User: How can a nanobody grip a mostly helical surface where greasy side chains lie among charged and polar ones? The target is a DUF721 domain-containing protein from unclassified Candidatus Gracilibacteria.

Target: MKIGAGKLFQGREDVVIKSILWNTVIEVFNTEKNIDVTPYLISVRLNAKVIFVKTTNPLINTELLLLDQKIKKLFSEKLKKVGIVFYDFEVKYI

Starting nanobody: QVQLVETGGGLVQPGGSLRLSCTASGFPLSVFAVTWYRQAPGKQRELVAVIYTTGDRTNYTDSVRGRFTISRDNTKNMVYLQMNSLKPEDTAVYYCNVPYPNSWGQGTQVTVSS

This is the structural model for those sequences.
């Protein structure tokens, strides 16, 4: 589904946080595995300080868990670049 | 919503060049992989090129490799597609995109014709 041009996400840091994590997962997986993981990603959900990444199967979850520290590192660097304060978080792959 | 705006399209003769530009309103592209797609009339949108945030990683579809170059300038919040040696087959509307939330703008028309 495509979403047309919309409002700026001023004051909507949770949407930006989810978008940055989604893109970080894709980038890290490409860098480390030379695979486009996009077809295997279903959703990213934020609940307080926990980010849930839902995927199509447990094997992808295992691979993401192995990359978790690299994902978190790049994610945090990107958050700093955009001025979002978000720390002491967990990522769960489900 | 991230709003992406494409510019730089036009009419050009075969063998010519164009540079397309992509920017985002209120959102720094420096933290996203950015992809150029194109769509010719009656065809599905196809990937052309991608640039990742680690600035030396790019990929291209085979039909444009060696002729097109994707690049970025984070200080201007811009991503570019330099298109050289253009062919009639490159005629399409070109779109830039970030994977999530996967928003699409109007695109920019490139027409390669004598």
């Amino acid at each position: 589904m495509k979403i047309g041009a919309g409002k700026l996400f001023q004051g909507r840091e949770d949407v930006v946080i989810k978008s940055i994590l989604w893109n970080t997962v894709i980038e890290v997986f490409n860098t480390e595995k030379n695979i486009d993981v996009t077809p295997y990603l279903i959703s990213v959900r934020l609940n307080a300080k926990v980010i849930f990444v839902k995927t199509t199967n447990p094997l992808i979850n295992t691979e993401l868990l192995l990359l978790d520290q690299k994902i978190k590192k790049l994610f945090s660097e990107k958050l700093k670049k955009v001025g979002i304060v978000f720390y002491d978080f967990e990522v769960k792959y489900i | 919503q991230v709003q992406l705006v494409e510019t730089g399209g036009g009419l050009v003769q075969p063998g010519g060049s164009l540079r397309l530009s992509c920017t985002a309103s209120g959102f720094p592209l420096s933290v996203f992989a950015v992809t150029w797609y194109r769509q010719a009339p009656g065809k599905q949108r196809e990937l052309v090129a991608v640039i990742y945030t680690t600035g030396d990683r790019t990929n291209y579809t085979d039909s444009v490799r060696g002729r097109f170059t994707i690049s970025r300038d984070n200080t201007k919040n811009m991503v570019y597609l330099q298109m050289n040696s253009l062919k009639p087959e490159d005629t399409a509307v070109y779109y830039c995109n970030v994977p999530y939330p996967n928003s699409w703008g109007q695109g920019t028309q490139v027409t390669v014709s004598s």

Reply: It has to cover nonpolar patches while leaving buried polar groups with partners. Structures and outcomes here are all computed, so each verdict reflects a prediction and no assay. Numbering runs sequentially along each chain, without an antibody scheme. Each trial is compared with the parent, the best design so far.

User: The binder's Y52, in CDR2, rests against target E27 and N30. What does Y52T do?

Reply: It ranks worse, and the parent stays. No reliable pose emerges, so I can only infer that threonine is too short to replace the ring.

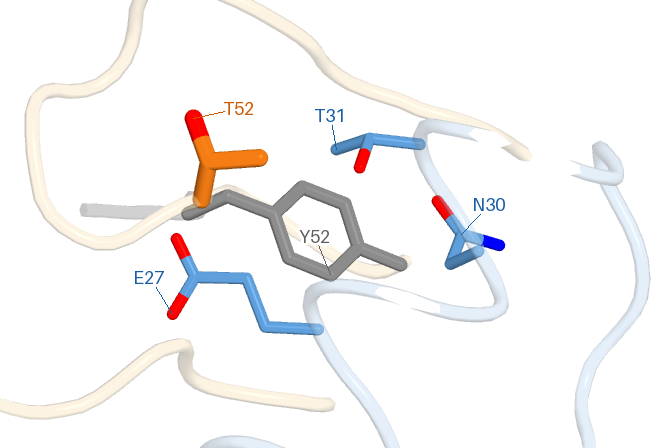
Y52T beside target E27, N30 and T31, with the old side chain gray, the new one orange and target residues blue. These views use one predicted model apiece and draw its polar contacts as dashes; the text follows the consensus of the predictions, so the two can differ.

User: And Y52W, against the same residues?

Reply: That swap is predicted to boost binding and is carried forward. Tryptophan keeps E27 and N30 and also reaches target I26, though not in every later model. Its broader ring probably covers more of the helix.

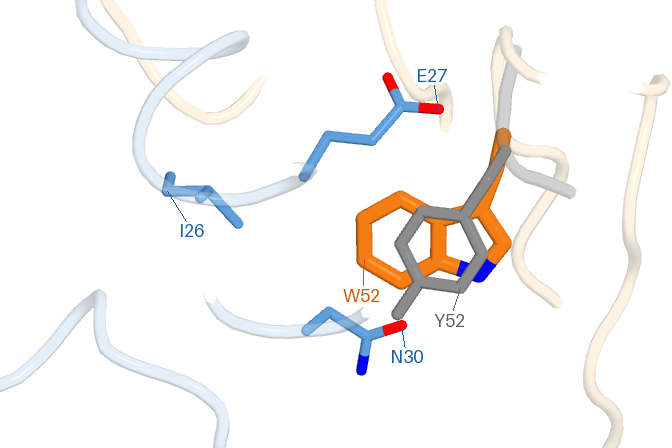
Y52W with target I26, E27 and N30.

User: In CDR1, V31 nestles among target I20, K78, K81 and V82, its backbone hydrogen-bonded to K78. What about V31T?

Reply: It ranks far worse. Threonine keeps the backbone bond but loses K81 and V82, while binder T54 picks up target L74. A hydroxyl likely suits this pocket of aliphatic groups and lysine stems poorly.

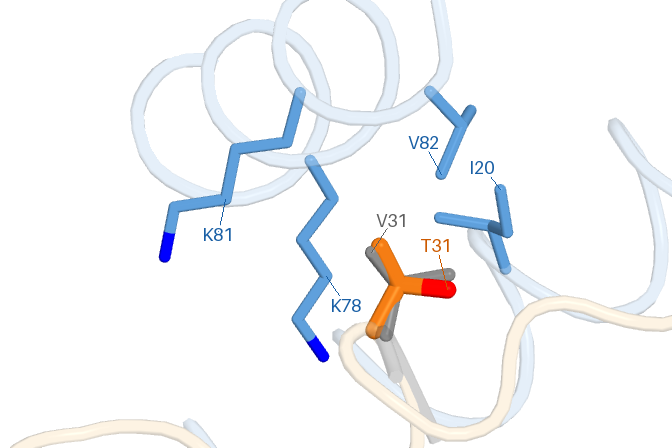
V31T with target I20, K78, K81 and V82.

User: The binder's G26 only grazes target L8, F9 and R12. How does G26F fare?

Reply: It ranks better and joins the parent. The ring lies against target F9, R12 and V16, presumably covering surface that glycine leaves open.

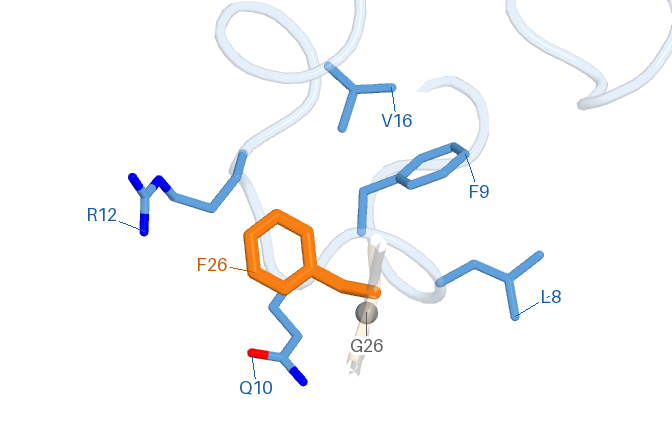
G26F with target L8, F9, R12 and V16.

User: P101, in CDR3, just brushes target S19. What happens with P101A?

Reply: The swap is predicted to diminish binding. Alanine makes no lasting contact, and despite gains elsewhere, binder P99 loses target N23 and Y100 loses target V44. Proline may help shape this parent's loop.

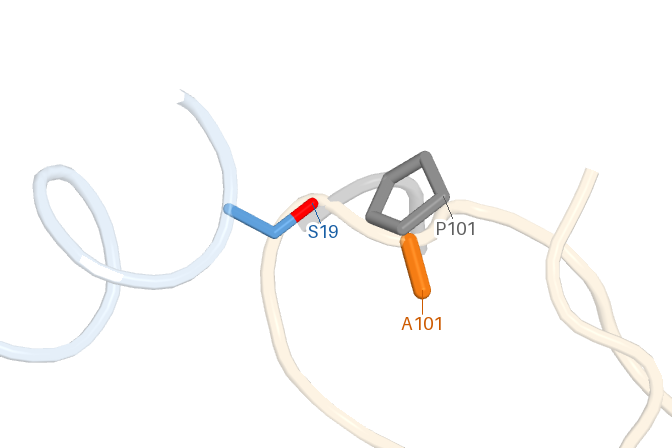
P101A beside target S19.

User: The binder's F32 lies across target S19, I20 and N23. What about F32N?

Reply: It ranks far worse. Asparagine hydrogen-bonds to S19 and N23 but gives up I20. The new bonds apparently cannot repay the lost nonpolar cover.

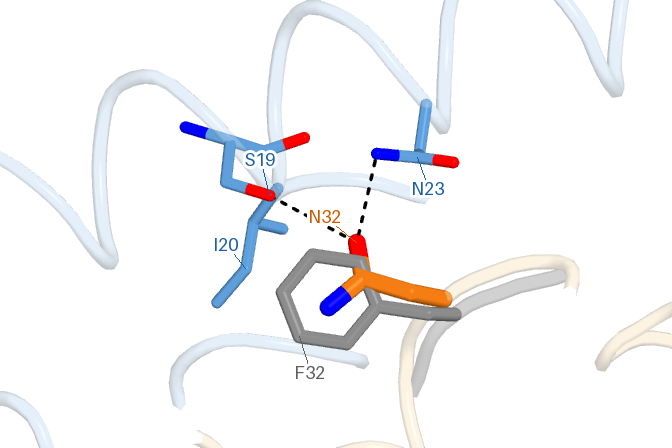
F32N with target S19, I20 and N23.

User: Suppose V31L comes with Y100R. V31 occupies its pocket by target K78, and Y100 touches target K18, S19, W22 and V44.

Reply: Together they are predicted to diminish binding sharply. Leucine keeps valine's partners, while arginine holds only S19 and W22. This trial cannot divide the blame.

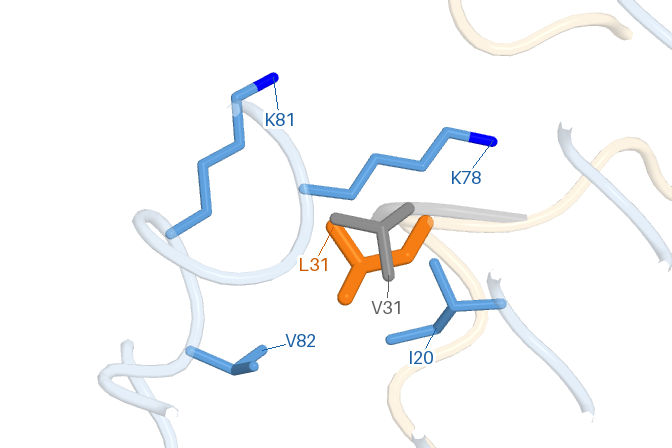
V31L with target I20, K78, K81 and V82.

User: And V31L alone, in that pocket?

Reply: It also ranks far worse, so it needs no help from Y100R to do harm. The local contacts persist and don't explain the drop. Binder F27 loses target V16 and Y100 loses V44, so the longer side chain may shift the whole fit.

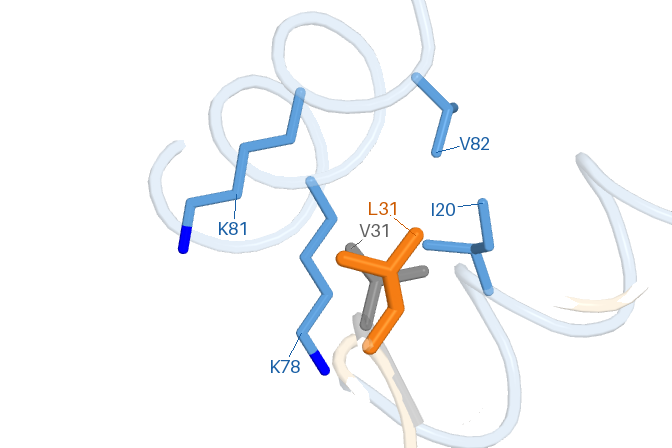
V31L alone with target I20, K78, K81 and V82.

User: What about W52Y with Y100N? W52 leans on target E27 and N30, and Y100 spans K18, S19, W22 and V44.

Reply: The pair ranks far worse. Tyrosine keeps both partners, but asparagine retains only W22, and binder T54 loses its side-chain bond to E27. Both swaps could contribute, since one undoes an earlier gain and the other removes a ring.

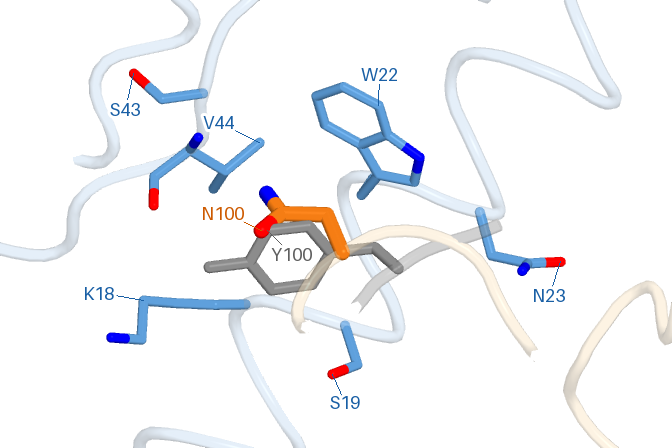
Y100N with target K18, S19, W22 and V44.

User: Back at P101, with its light touch on target S19, what does P101V do?

Reply: It is predicted to diminish binding. Valine skims S19 much as proline does, but Y100 again loses target V44. As with alanine, an indirect effect on the loop seems plausible.

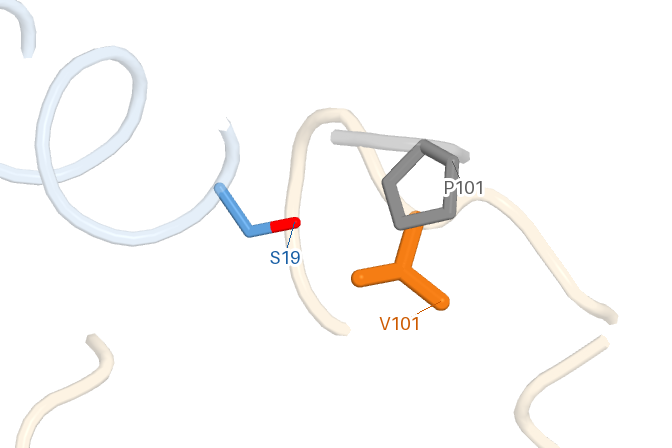
P101V beside target S19.

User: How about Y100L by itself, where tyrosine meets target K18, S19, W22 and V44?

Reply: The design ranks far worse. Leucine holds S19 and W22 but misses K18 and V44. Being greasy seems insufficient without tyrosine's reach and flat face.

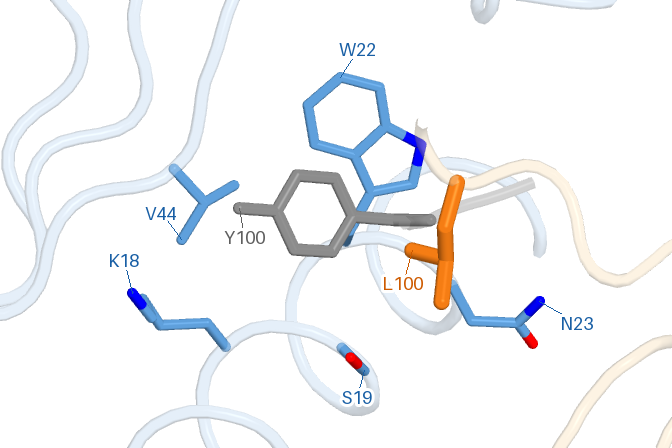
Y100L with target K18, S19, W22 and V44.

User: Now take F26E with V31Y. F26 covers target F9, R12 and V16, while V31 sits among I20, K78, K81 and V82.

Reply: Predicted binding is greatly diminished, and no pose is trustworthy. Glutamate may suit the first patch poorly and tyrosine may crowd the pocket, but neither effect is isolated.

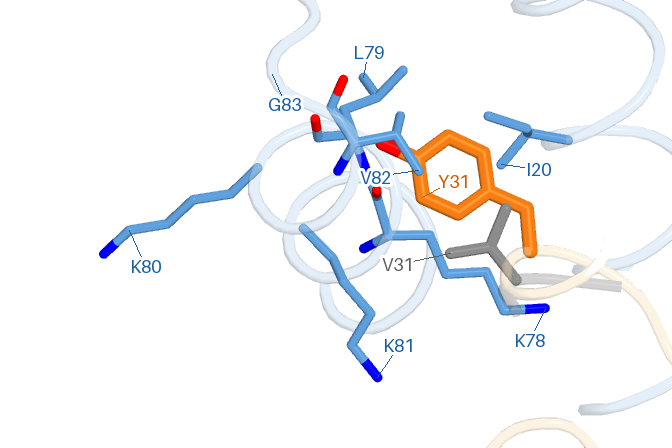
V31Y, laid onto the earlier design's pose, with target I20, K78, K81 and V82.

User: The binder's F27 sits against target V16 and S19. What comes of F27E?

Reply: It ranks worse. The glutamate forms a salt bridge with target R12 but leaves V16 and S19. An exposed ion pair is probably worth less than the ring's packing.

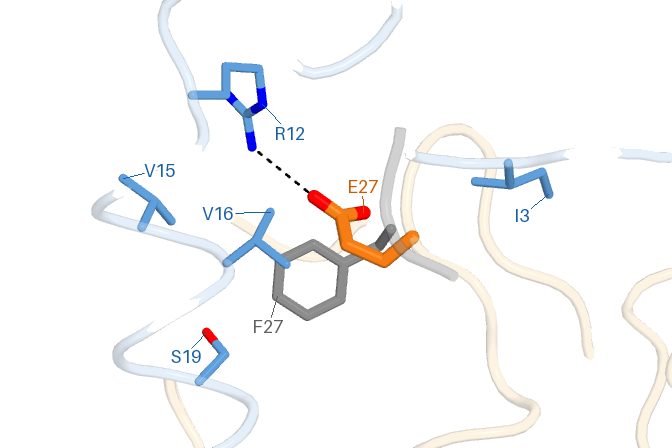
F27E with target R12, V16 and S19.

User: What about A33I with T54V? A33 hardly meets target N23, and T54 hydrogen-bonds to target E27 through backbone and side chain.

Reply: This pair is predicted to boost binding, and both swaps enter the parent. I33 packs against target N23, I26 and E27, with a backbone bond to N23. V54 gives up the hydroxyl's bond, keeps the backbone one and touches target L74, while binder T53 gains a bond to K78. Added nonpolar contact likely helps, though neither swap can be credited alone.

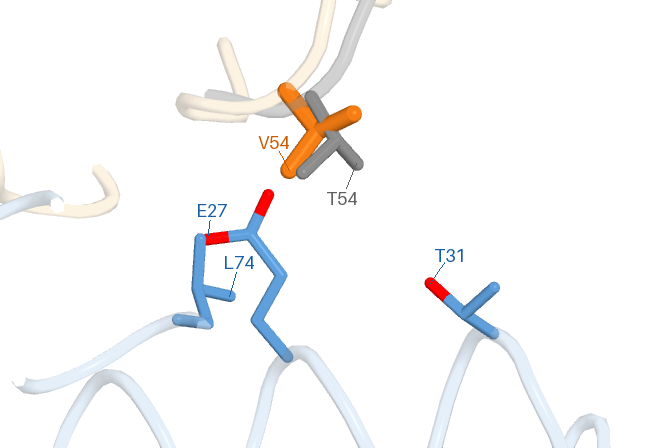
T54V with target E27, T31 and L74.

User: And V31S with F32W? V31 fills its pocket by target K78, and F32 covers S19, I20 and N23.

Reply: That combination ranks far worse. Tryptophan keeps phenylalanine's partners. Serine adds a bond to the K78 backbone but loses K81 and V82. The echo of V31T makes serine a suspect, though tryptophan's bulk could also matter.

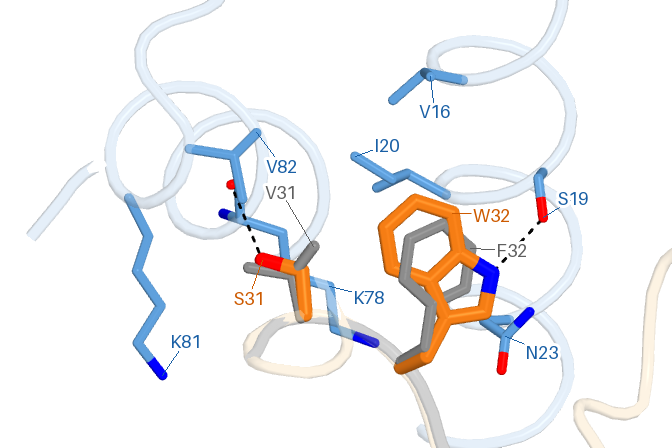
V31S and F32W with target S19, I20, N23, K78, K81 and V82.

User: What does P101A do in this parent, where proline still only skims target S19?

Reply: It ranks about the same, so proline stays. Alanine grazes target V15 and S19. Binder Y100 trades packing on V44 for a bond to its backbone and regains K18, and P99 bonds to N23. These gains may offset the loss, suggesting that proline's value depends on the rest of the design.

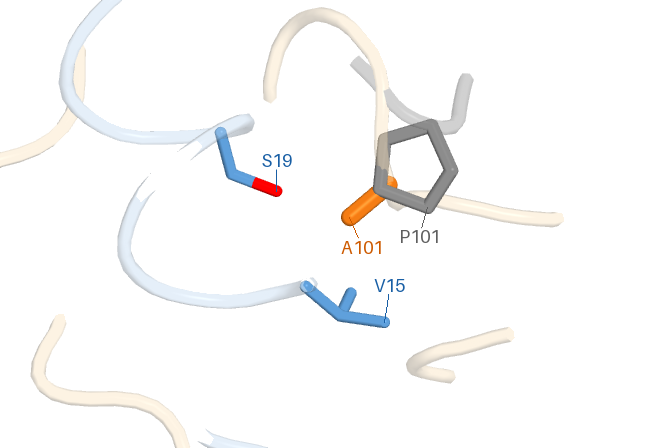
P101A with target V15 and S19.

User: Which design comes out best, and what does this target want?

Reply: The best carries G26F, A33I, Y52W and T54V. It ranks far better than the start, and its interface is predicted with confidence.

Final nanobody: QVQLVETGGGLVQPGGSLRLSCTASFFPLSVFIVTWYRQAPGKQRELVAVIWTVGDRTNYTDSVRGRFTISRDNTKNMVYLQMNSLKPEDTAVYYCNVPYPNSWGQGTQVTVSS

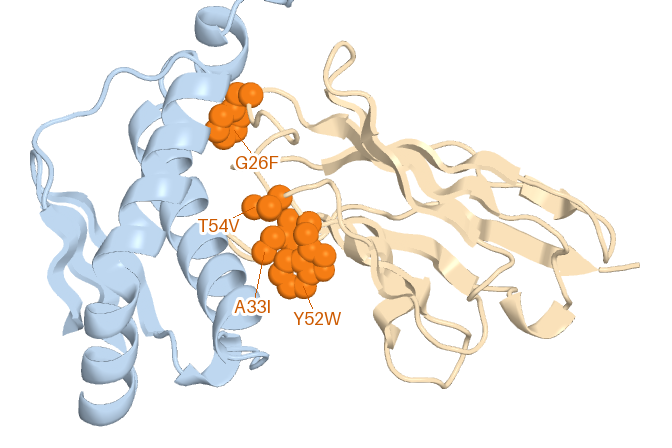
The final complex, with the target pale blue, the binder pale orange and side chains that differ from the start as orange spheres.

The predictions favor nonpolar side chains fitted to the target's helices. In CDR1, they favor phenylalanine at binder position 26 by target R12, at 27 over V16 and S19, and at 32 across S19, I20 and N23. Position 31 is exacting: valine suits the pocket of I20, K78, K81 and V82, whereas even threonine or leucine ranks far worse.

In CDR2, tryptophan is preferred at 52, against target E27 and N30. Isoleucine at 33 in CDR1 and valine at 54 are supported as a pair. Binder T53 hydrogen-bonds to target E27 and K78, and R57 to N30, though neither is varied. In CDR3, the predictions favor tyrosine at 100, reaching target S19, W22 and V44, with proline a safe choice at 101.

They argue against shrinking the rings at 52 and 100, changing the size or polarity of 31, and trading the packing at 27 or 32 for a salt bridge or hydrogen bonds.